Student: The target is a SpoVG family protein from Bacteria candidate phyla. Where does our minibinder sit on it?

Target sequence: MKDILSEVQITPIKARDGLVGFASFVYNDSFYFGSIGIYTRPQGGYRLTYPTRKGPSGNFNIFHPINRNIAEKIEKVIISKFENVTKMYARHSSFNTK

Starting binder: QDELIKVAENILIIKGSSAKVPRKLRLFRAKEAELLIKKSEKGPVTEEDVEEIYREAFEEVMSQ

A model of the two together, with the target as the first chain:
């Protein structure tokens, strides 16, 4: 069976106000979703923030998963890849200051 | 012949039967990442910035 998520890409950035990177992926070989924020949690770990827009009743997501199983899969895949990428950069300290 | 169609500022449809990422999507992703990094170095990235980055990246790729 084909995986419904593919082409997951992480763009790490210098941490600022908890934001540590962005993610993107292809869904069902048909939709590209990008600019998903990756934030640290106060208790440790990471969370995703889907893009929002200001509306009459406050901010709302331009897109977001509405099924719990797919939402958890997206989060797990993205956070796992983010952690692998950041471990690789940490071991190559000549790229960046620690 | 894979194509990109902008559905919303943050959503693109990939037209075609191929599982491979189209060349235009690769170019879009590269530009999107470049703009996100540049913006993040100058200050917080806002929702309006994300929308403008998508628009700019799409226009650049589609102008080629």
């Amino acid at each position: 069976m084909k995986d419904i998520l593919s082409e997951v890409q992480i763009t790490p950035i210098k941490a600022r106000d908890g934001l540590v990177g962005f993610a993107s992926f292809v869904y069902n070989d048909s939709f590209y979703f990008g600019s998903i924020g990756i934030y640290t949690r106060p208790q440790g770990g990471y969370r995703l923030t889907y893009p929002t827009r200001k509306g009459p009743s406050g901010n709302f997501n331009i897109f977001h998963p509405i099924n719990r199983n797919i939402a958890e899969k997206i989060e797990k895949v993205i956070i796992s890849k983010f952690e692998n990428v950041t471990k690789m950069y940490a071991r190559h300290s000549s790229f960046n200051t620690k | 012949q894979d194509e990109l169609i902008k559905v919303a500022e943050n959503i693109l449809i990939i037209k075609g039967s191929s599982a491979k990422v189209p060349r235009k999507l690769r170019l879009f992703r590269a530009k999107e990442a470049e703009l996100l990094i540049k913006k993040s170095e100058k200050g917080p990235v806002t929702e309006e910035d994300v929308e403008e980055i998508y628009r700019e990246a799409f226009e650049e790729v589609m102008s080629q």

Tutor: Along a beta sheet. The binder's second strand pairs with target S30 and Y32, while its helices cover the face bearing target F22 and Y32. All structures and outcomes here are computed predictions, not measurements. Each step mutates the template, meaning the best binder so far.

Student: Does R to Y at position 29 reduce the binder's predicted affinity?

Tutor: Yes, predicted affinity drops sharply. Binder R29, in the first helix, lies against target E7, Q9 and Y32 and hydrogen bonds to S24 and the E7 backbone. With tyrosine, no reliable pose emerges. A rigid ring may not fit where the flexible chain does.

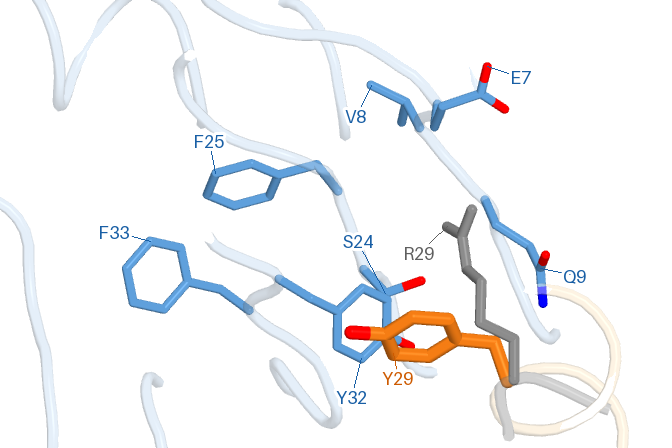
R to Y at position 29, overlaid on the earlier pose, with the old side chain gray, the new one orange and target residues including E7, S24 and Y32 blue. Dashes in these pictures mark polar contacts in a single prediction; the text counts only contacts that most of the models share.

Student: Tag E to S at position 41: better, worse or tie?

Tutor: Much worse, by prediction. Binder E41, in the first helix, only grazes target R16, yet the serine variant cannot be placed with confidence. So faint a contact doesn't explain that.

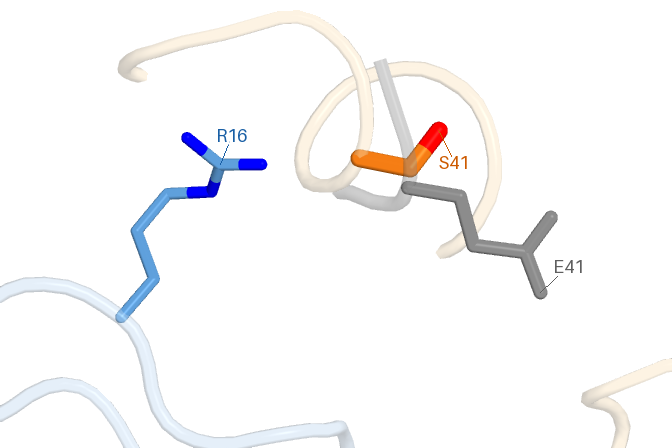
E to S at position 41, with target R16.

Student: Would R to L at position 29 be expected to bind less well than the template?

Tutor: Yes, far less well in the prediction. Leucine cannot make arginine's side-chain hydrogen bonds to target E7 and S24, and the binder's placement becomes uncertain. Its shorter, branched shape may suit this spot poorly.

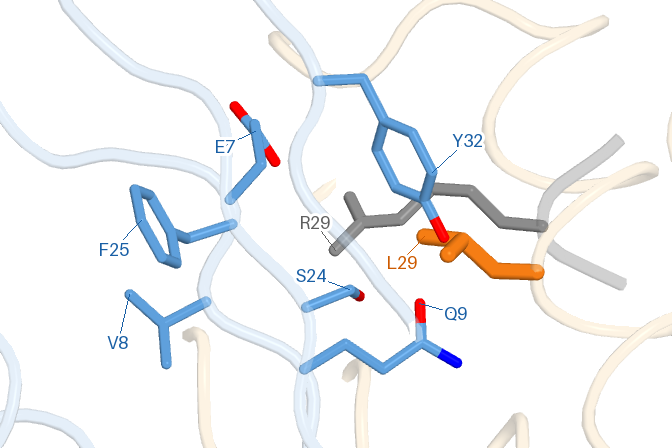
R to L at position 29, with target E7, Q9, S24 and Y32.

Student: I need a binder at least as good as the template. Does N to G at position 10 clear that bar?

Tutor: Yes, it is predicted to surpass it, and becomes the template. Binder N10, in a loop, rests on target P51 and F63. Glycine instead makes a backbone hydrogen bond with target G34. Its conformational freedom probably lets the strand pairing extend.

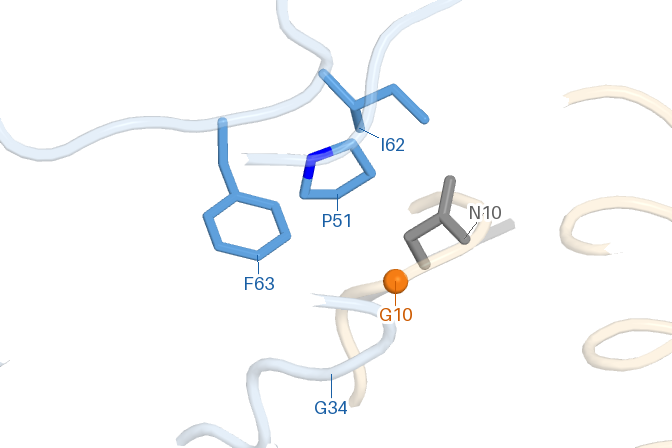
N to G at position 10, with target G34, P51 and F63.

Student: Would V to K at position 50 likely compromise the binder's modelled hold?

Tutor: Unlikely; the hold is predicted to tighten, so K50 stays. In the second helix, valine touches target F22. Lysine keeps that contact and reaches target S35, hydrogen bonding to its backbone. A long hydrocarbon stem with a polar tip seems to serve both, even though the binder loses two backbone hydrogen bonds to target R16.

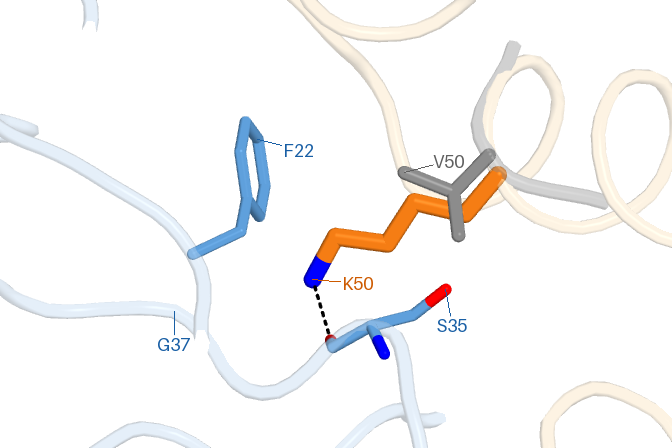
V to K at position 50, with target F22 and S35.

Student: Does L to E at position 36 reduce the computed affinity?

Tutor: Yes, computed affinity falls steeply. Binder L36, in the first helix, sits against target F22, whereas glutamate finds no stable partner. Binder P44 also loses target R16, and binder K50 loses target S35. A carboxylate is probably a poor substitute for hydrocarbon beside an aromatic ring.

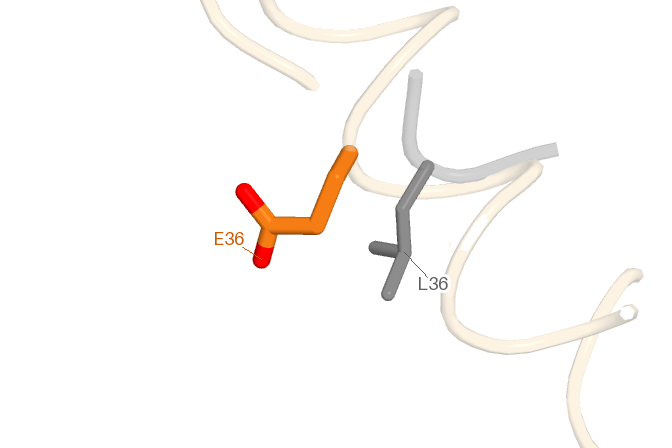
L to E at position 36, with the old binder overlaid on the new pose and no target residue near enough to draw.

Student: Better, worse or tie for G to D at position 43?

Tutor: Far worse, as modelled. Binder G43 just brushes target R16, and the aspartate variant has no dependable pose. This loop may need a backbone shape that glycine adopts easily, but the contacts alone don't say.

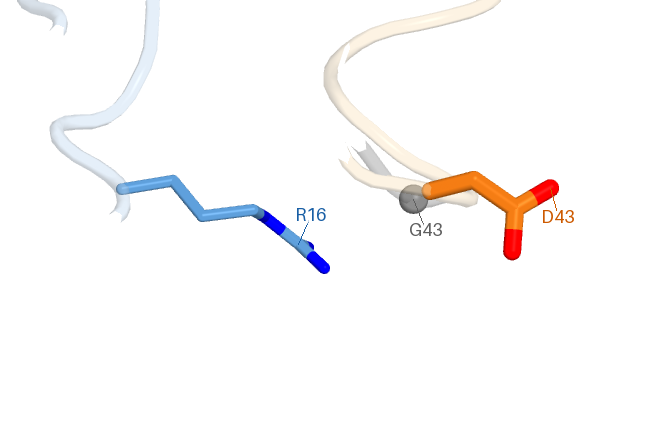
G to D at position 43, with target R16.

Student: Would I to M at position 11 be predicted to bind less well than the template?

Tutor: Yes, weaker binding is expected. Both side chains lie against target F33 and F63, so lost contacts aren't the explanation. Beta-branched isoleucine may simply support the binder's strand better than flexible methionine.

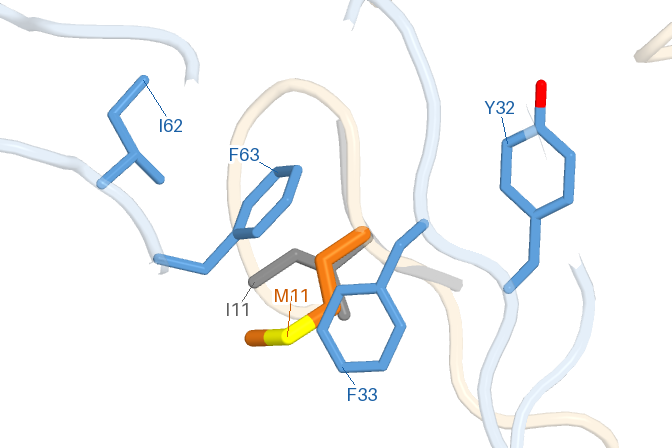
I to M at position 11, with target F33 and F63.

Student: Does E to F at position 47 at least match the template?

Tutor: No, it is predicted to fall short. Binder E47, in the second helix, hydrogen bonds to the backbone of target T52. Phenylalanine leans on target R53 instead, and that packing apparently doesn't repay the lost bond.

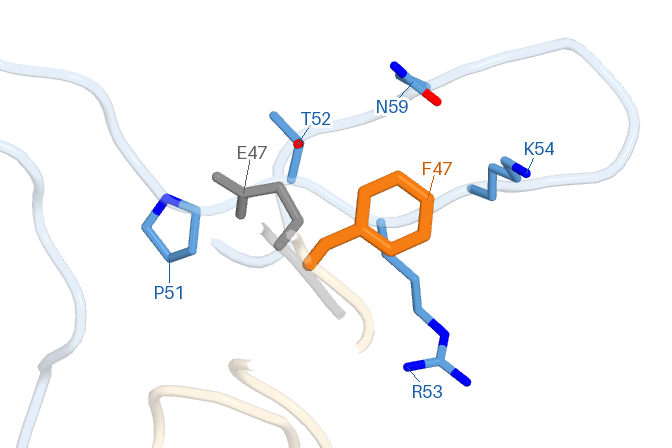
E to F at position 47, with target T52 and R53.

Student: Is E to S at position 32 likely to compromise the modelled hold?

Tutor: Yes, the prediction has it badly compromised. From the first helix, binder E32 hydrogen bonds to target Y32 and S35. With serine, no trustworthy pose remains, plausibly because it is too short to bridge those hydroxyls.

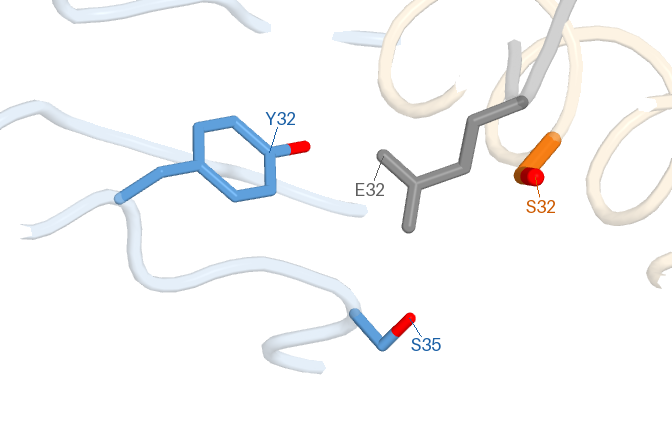
E to S at position 32, overlaid on the earlier pose, with target Y32 and S35.

Student: Do L to F at position 12 and I to L at position 14 together reduce predicted affinity?

Tutor: Yes, predicted affinity decreases greatly. Binder L12 and I14 pair backbones with target Y32 and S30, and I14 also touches target V26. In the variant the pose shifts: binder F12 and L14 pair with target I10 and V8, and contacts with target F33, G34 and F63 vanish. The new side chains may fit the original strand edge poorly, but neither mutation can be blamed alone.

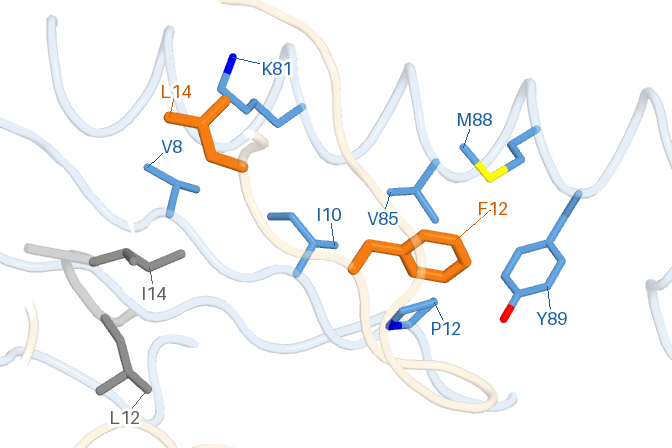
L to F at position 12 and I to L at position 14, with the old binder overlaid on the new pose near target V8, I10, P12 and K81.

Student: Which tag fits L to Y at position 25: better, worse or tie?

Tutor: Worse, by a wide predicted margin. Binder L25, in the first helix, nestles against target Y32. The tyrosine variant settles into no convincing pose, which suggests too little room for a larger ring.

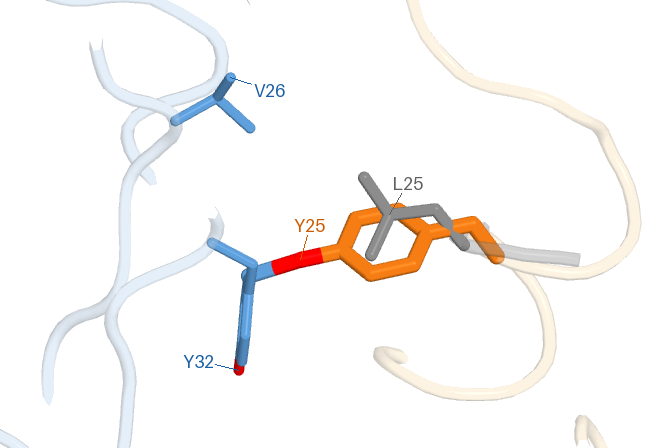
L to Y at position 25, with target V26 and Y32.

Student: In the prediction, would K to N at position 50 bind less well than the template?

Tutor: Yes, it is modelled as weaker. Asparagine hardly reaches target S35, giving up lysine's hydrogen bond there and its packing on target F22. Binder E47 also loses its bond to target T52. Polarity without length seems insufficient.

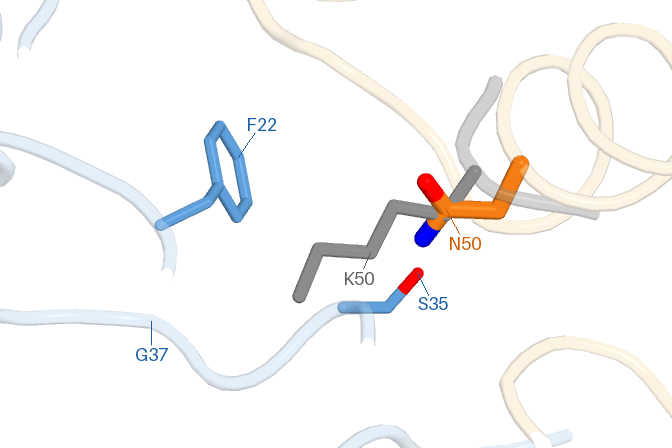
K to N at position 50, with target F22 and S35.

Student: With the template as the bar, does P to R at position 22 clear it?

Tutor: Yes, it is computed to exceed it, and R22 is carried forward. Proline, in the first helix, has no lasting target contact, while arginine forms a salt bridge with target E7. Binder E9 gains another with target R53. Matching these charges probably helps.

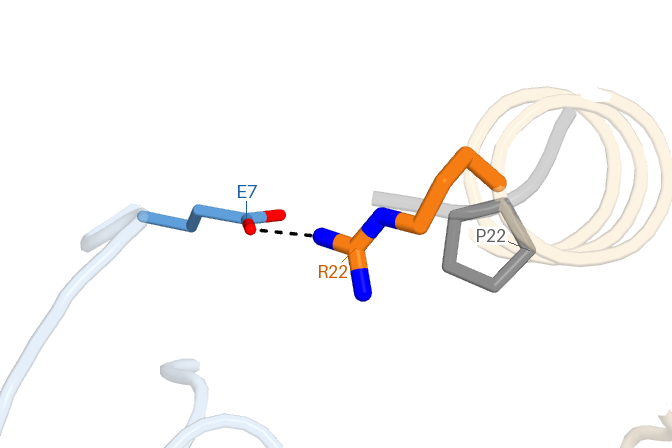
P to R at position 22, with target E7.

Student: Would E to P at position 9, together with R to M at position 29, compromise the expected hold?

Tutor: Unlikely; the modelled hold tightens, and both enter the template. In the loop, binder P9 trades the salt bridge with target R53 for packing against it, and still touches target I62. Binder M29 gives up arginine's polar bonds to target E7 and S24, but lies along E7, Q9 and Y32, with its backbone hydrogen bonding to Q9. Binder R26 takes over the E7 salt bridge as R22 turns to the backbone of target D29. Methionine, unbranched like arginine, may fit where tyrosine and leucine don't, though the template has changed and neither mutation is isolated.

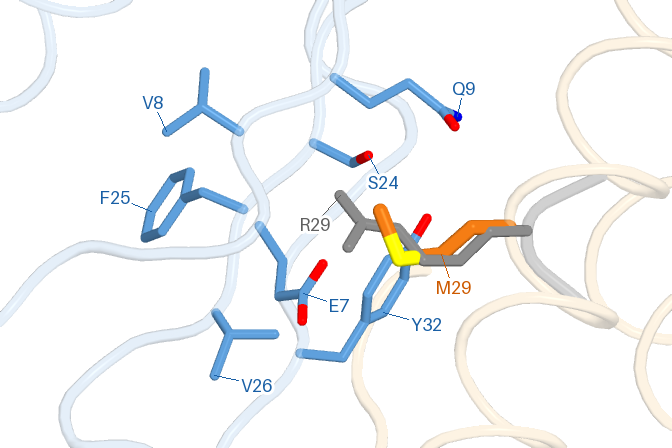
R to M at position 29, with target E7, Q9, S24 and Y32.

Student: Does I to V at position 13 lower the computed affinity?

Tutor: No, computed affinity seems steady, and the template keeps I13. Both strand residues contact target F31, so isoleucine's extra carbon appears dispensable.

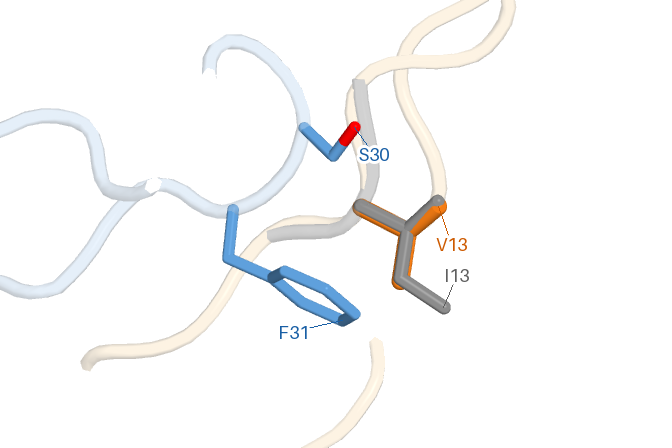
I to V at position 13, with target S30 and F31.

Student: How would you tag L to S at position 25: better, worse or tie?

Tutor: A predicted tie, so L25 stays. Serine loses the contact with target Y32, while binder R26 adds packing against target E7. This position seems to tolerate shrinking better than added bulk.

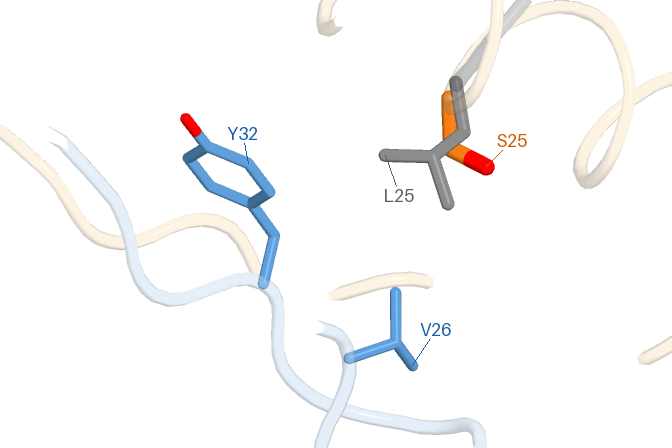
L to S at position 25, with target V26 and Y32.

Student: Would L to M at position 12 be expected to bind less well than the template?

Tutor: No, about as well by prediction, leaving the template unchanged. Like leucine, methionine pairs its backbone with target Y32 and rests against that residue. A similarly sized hydrophobic chain apparently suffices.

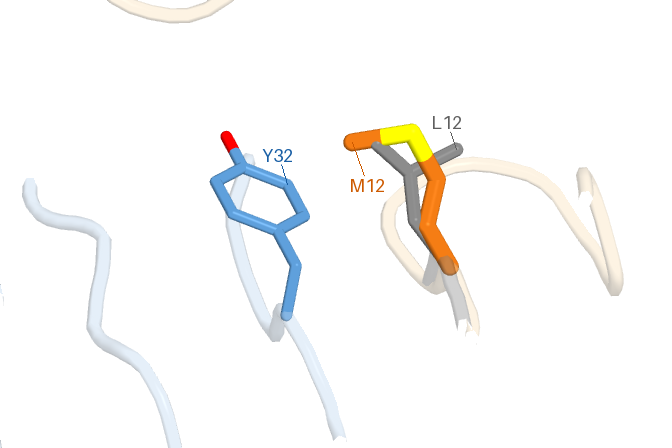
L to M at position 12, with target Y32.

Student: Which design comes out best overall?

Tutor: The one carrying P9, G10, R22, M29 and K50, which is predicted to bind far better than the start.

Its sequence: QDELIKVAPGILIIKGSSAKVRRKLRLFMAKEAELLIKKSEKGPVTEEDKEEIYREAFEEVMSQ

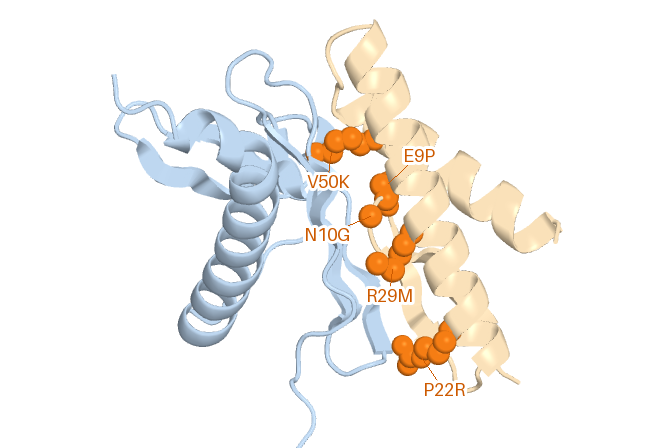
The whole final complex, with the target pale blue, the binder pale orange and side chains that differ from the start as orange spheres.

Student: So what does this target want from a binder?

Tutor: The predictions favor backbone pairing with target S30, Y32 and G34, using glycine at binder position 10 and aliphatic side chains at 11 to 14. Isoleucine is preferred to methionine at 11, while 12 accepts methionine and 13 valine.

On the binder's helices, they favor leucine at 36 against target F22, glutamate at 32 for target Y32 and S35, glutamate at 47 for target T52, and lysine's reach at 50 for target S35. They also favor arginine at 22, near the target's acidic E7 and D29, and a long, unbranched chain at 29, with methionine doing best in company with proline at 9.

They argue against tyrosine at binder positions 25 or 29, leucine at 29, glutamate at 36, phenylalanine at 47, short side chains at 32 or 50, and combining F12 with L14. They also favor keeping binder E41 and G43, faint as their contacts are.